# Editing a minibinder against a PTS EIIA type-2 domain

The surface we are looking at belongs to a PTS EIIA type-2 domain-containing protein from Pseudomonadota. The binder covered a patch of helices, loops and strand, where greasy side chains lay among arginines and histidines.

Here is the target: MIRLSTRLVEGAVAADLICSGKSDLLAQLSVIAAENYFVDADAVLDGMVERERLGPTGFGGGTAIPHCKVSGIDMPVAVFVRLSKSVPYDAVDDEPVDLVCALISPAQDGASHLRALAEVSRLFRDEKFRAQLRGAADSSAMYAVLTFSEERDAA

And here is the starting minibinder, 65 residues long: SLSPGEKEALRRRFQRDHPYLLIAAADAKNAGLPFETPSVRAFAEEEAREAGVDLDDLEIVFDLL

All structures and binding effects here were computed, and none has been checked by experiment.

The binder's second helix laid P19, Y20, I23, D27 and N30 against the target. A loop supplied L33, and the third helix added F43 and E47. Each mutant was compared with the baseline, meaning the best design up to that point.

## E50→R

Let's begin on the binder's third helix, where E50 just grazed the target's R122. Reversing its charge left the score essentially unchanged. The new arginine rested against R122, so perhaps extra contact offset the repulsion between like charges. E50 stayed.

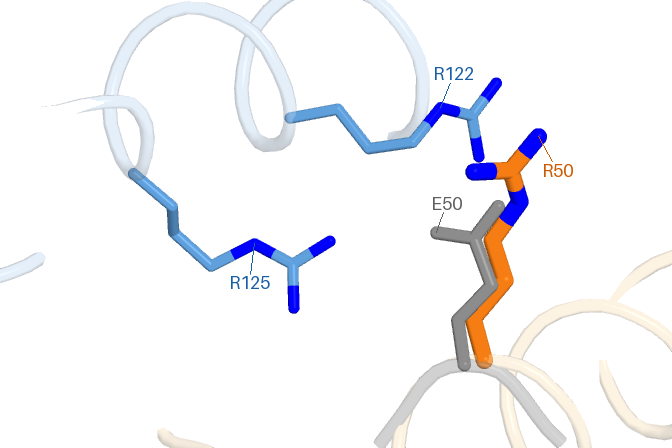
E50→R near the target's R122 and R125, with the old side chain gray, the new one orange and target residues blue. Dashes in these pictures mark polar contacts in a single prediction; only those that persist from model to model count as bonds in the text.

## Y20→D

On the second helix, Y20 lay against the target's F59, A118, S121 and R125. With aspartate there, the mutant was predicted to bind far worse. The model could not place it reliably, plausibly because a short, charged side chain cannot cover the surface a ring does.

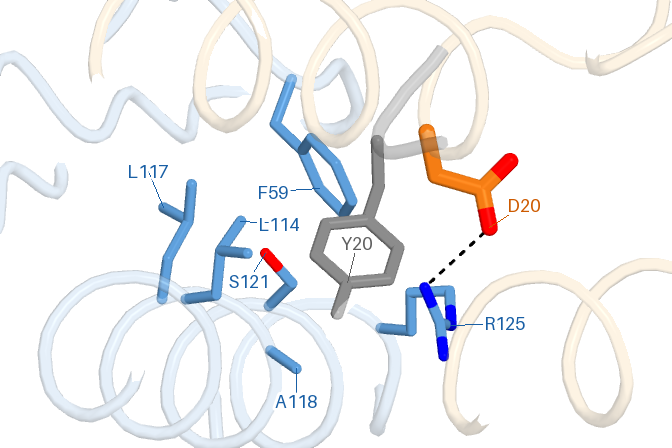
Y20→D with the target's F59, L114, L117, A118, S121 and R125.

## Q15→L

Q15, on the first helix, made only glancing contact with the target's V92. The leucine mutant scored about level with the baseline. It touched V92 just as lightly, while the binder's Y20 lost contact with A118. Position 15 seemed too peripheral to profit from a greasier side chain, and Q15 remained.

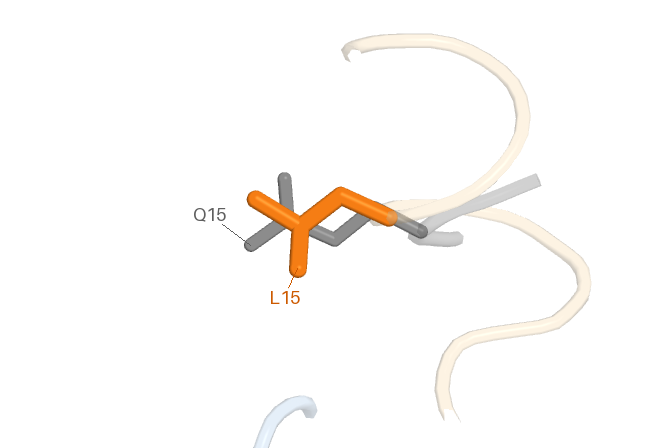
Q15→L, with no target residue close enough to be drawn.

## I23→Y

Back on the second helix, I23 nestled against T57 and F59 in a target loop. Tyrosine made the modelled interaction weaker. Its binding geometry was uncertain, so I can only suggest that the ring was too large for that spot.

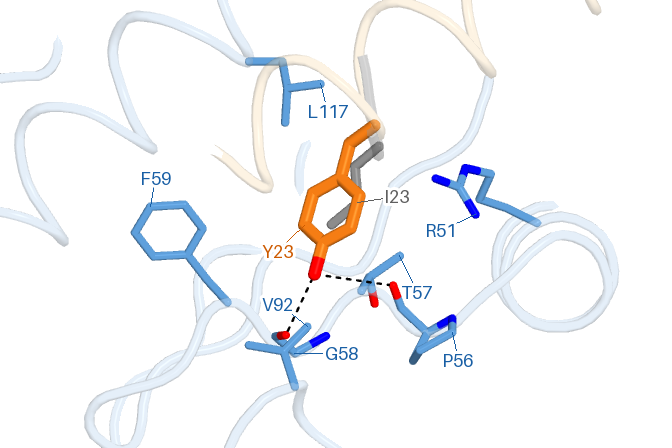
I23→Y with the target's R51, P56 to F59, V92 and L117.

## F43→W

F43, on the third helix, leaned on the target's L114. The tryptophan mutant scored far above the starting design and became the baseline.

Curiously, W43 only brushed L114 and A118. Elsewhere, a backbone hydrogen bond appeared between the binder's I23 and the target's R51, while Y20 let go of A118 and S121, and L33 eased away from G110. The larger ring may have reseated the binder, although its own contacts hardly explain so large a gain.

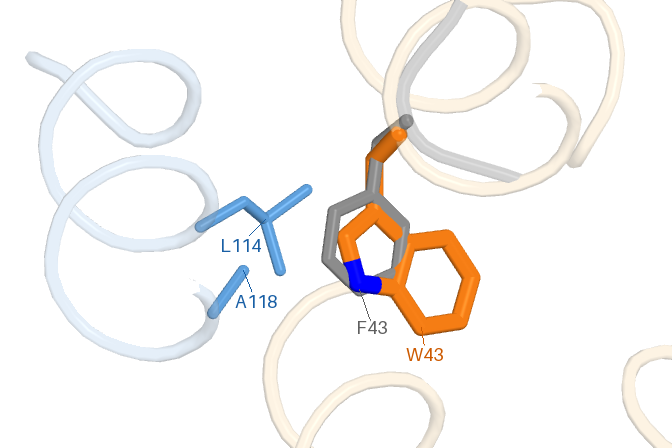
F43→W with the target's L114 and A118.

## Y20→D alongside W43

In this baseline, Y20 rested on the target's F59 and R125. The aspartate mutant was inferior by the score. D20 touched S121 and formed a salt bridge with R125, but no longer reached F59. Apparently a charge pair could not make up for the ring.

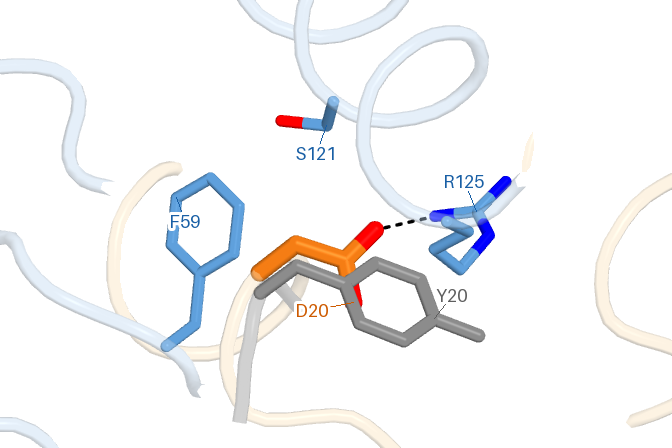
Y20→D in the W43 design, with the target's F59, S121 and R125.

## A42→E

A42, on the third helix, had no lasting contact with the target. Glutamate made no real difference to predicted binding. It barely reached the target's R115, probably too loosely for the opposite charges to matter, and the baseline kept alanine.

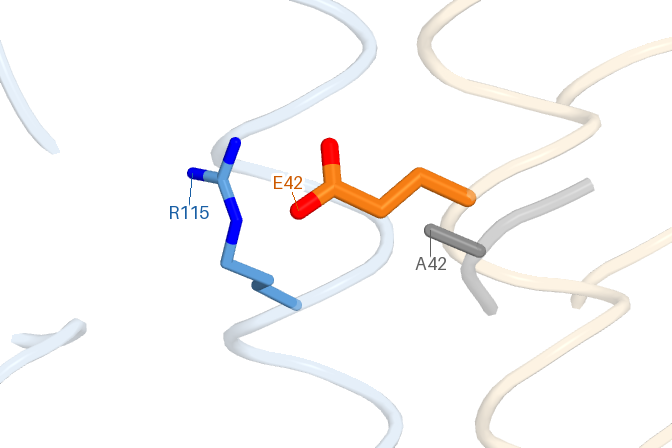
A42→E with the target's R115.

## E47→P

Further along that helix, E47 formed salt bridges with the target's R122 and R125. With proline, the modelled interaction got much weaker, and no dependable arrangement of the complex emerged. Proline removes the negative charge and also tends to disrupt helices, so either effect could have been responsible.

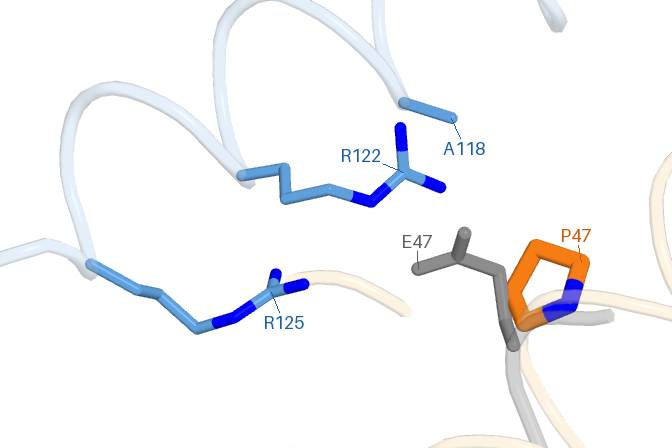
E47→P with the target's A118, R122 and R125.

## Y20→M

Now methionine replaced the binder's Y20, which had been touching F59 and R125. This mutant scored far below the baseline.

M20 did contact the target's F59, L117 and S121, but not R125. The binder's P19 also moved onto F59, while I23 came off it. Greasiness alone seemed insufficient here, perhaps because a flat ring suits both an aromatic neighbour and the face of an arginine.

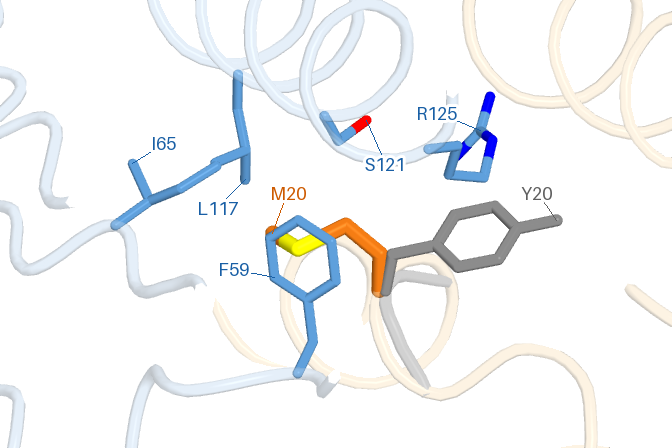
Y20→M with the target's F59, I65, L117, S121 and R125.

## D27→S

D27, on the second helix, formed a salt bridge with the target's R51, and it both touched and hydrogen-bonded to H67 and H113. The serine mutant was predicted to bind worse. S27 made hydrogen bonds to R51 and H67, but the salt bridge and the link to H113 were gone. A small, neutral hydroxyl apparently did only part of the carboxylate's job.

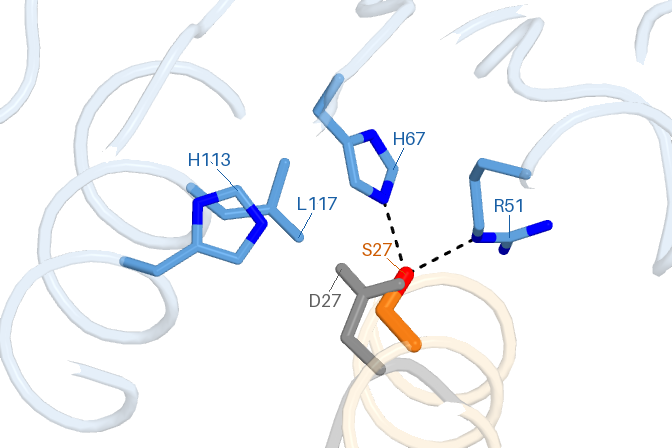
D27→S with the target's R51, H67, H113 and L117.

## E47→F

Here the binder's E47, the partner of R122 and R125, became phenylalanine. By the score, the mutant was greatly inferior, and its position on the target was unresolved. Phenylalanine fits helices much better than proline does, which points to the lost charge as a problem common to both mutants.

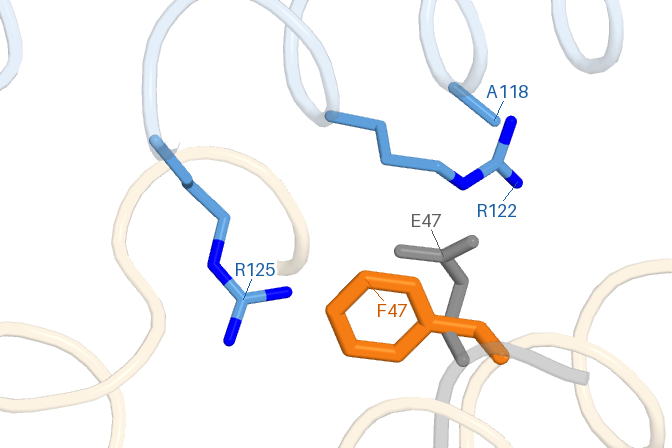
E47→F with the target's A118, R122 and R125.

## Y20→R

Next, arginine took the place of the binder's Y20 beside F59 and R125. Predicted binding was far worse, and the model settled on no trustworthy complex. Like the other substitutions here, it removed the ring, and its positive charge may also have been repelled by the target's R125.

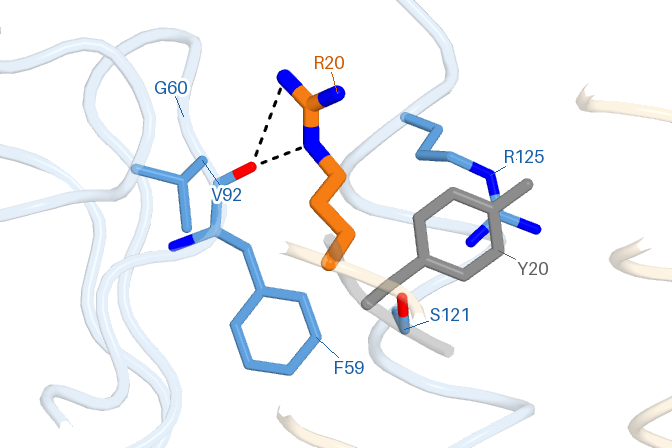
Y20→R with the target's F59, G60, V92, S121 and R125.

## D27→L

Leucine is similar in shape to the binder's D27, which engaged R51, H67 and H113. The swap made the modelled interaction far weaker and left the docking in doubt. Serine had preserved some hydrogen bonding, whereas a leucine side chain offers none, which may explain the steeper fall.

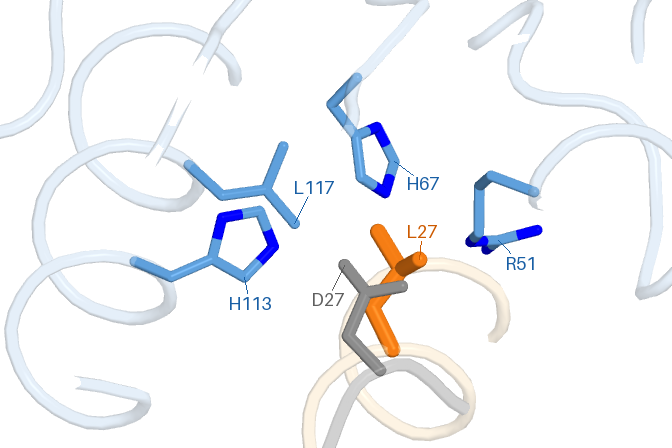
D27→L, laid onto the earlier design's pose, with the target's R51, H67, H113 and L117.

## V40→L

V40, on the third helix, skimmed the target's L114. The slightly larger leucine scored far below the baseline. L40 still only skimmed L114, and the binder's E50 even gained a salt bridge with R122. These contacts do not account for the loss.

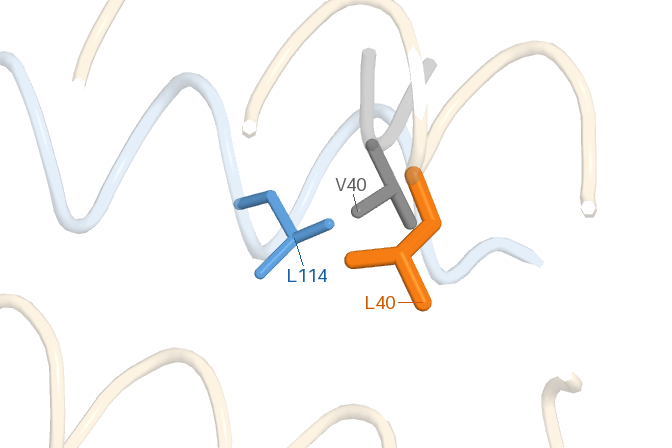
V40→L with the target's L114.

## L33→V

In the binder's loop, L33 made faint contact with the target's G110. With valine, the mutant was predicted to bind much worse, and its placement was unreliable. So faint a contact explains little, though valine's branching next to the backbone might have disturbed the loop.

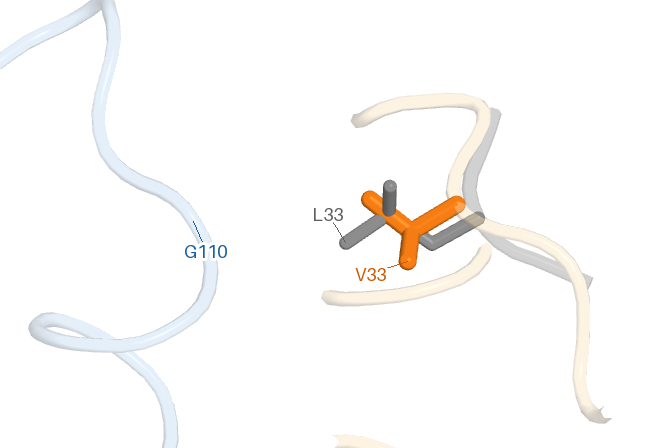
L33→V with the target's G110.

## L33→E

The same loop residue, L33 beside the target's G110, then became glutamate. This mutant was superior by the score and became the baseline. E33 touched G110 just as faintly, so the contacts leave the gain unexplained. Possibly an unbranched, charged side chain suited the loop or this arginine-rich surface.

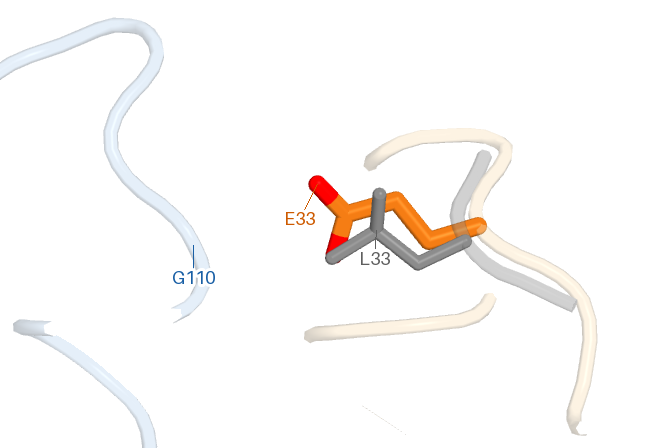
L33→E with the target's G110.

## What this target wants

The best design overall carried F43→W and L33→E, and it scored far above the start.

Its sequence was: SLSPGEKEALRRRFQRDHPYLLIAAADAKNAGEPFETPSVRAWAEEEAREAGVDLDDLEIVFDLL

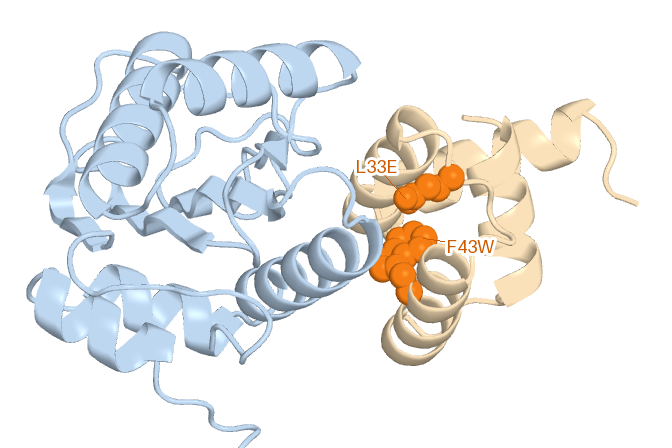
The final complex, with the target pale blue, the binder pale orange and the side chains that differ from the start as orange spheres.

In its confidently predicted interface, the binder's P19 met V92, Y20 lay against F59 and R125, and I23 touched F59 and made a backbone hydrogen bond with R51. D27 engaged R51, H67 and H113, and N30 rested on L54. On the third helix, S39 met A111, W43 sat against L114, and E47 paired with R122.

So what did the predictions favor? They favored acidic side chains facing the target's basic and polar groups, with aspartate at binder position 27 and glutamate at 47. They favored rings over its hydrophobic residues, with tyrosine at 20 and tryptophan at 43. They also preferred the compact isoleucine at 23 and, for less clear reasons, valine at 40 and glutamate at 33. The edits at 15, 42 and 50 made little difference.

By these predictions, you should avoid giving up the ring at 20, neutralizing 27 or 47, adding bulk at 23 or 40, and placing valine at 33.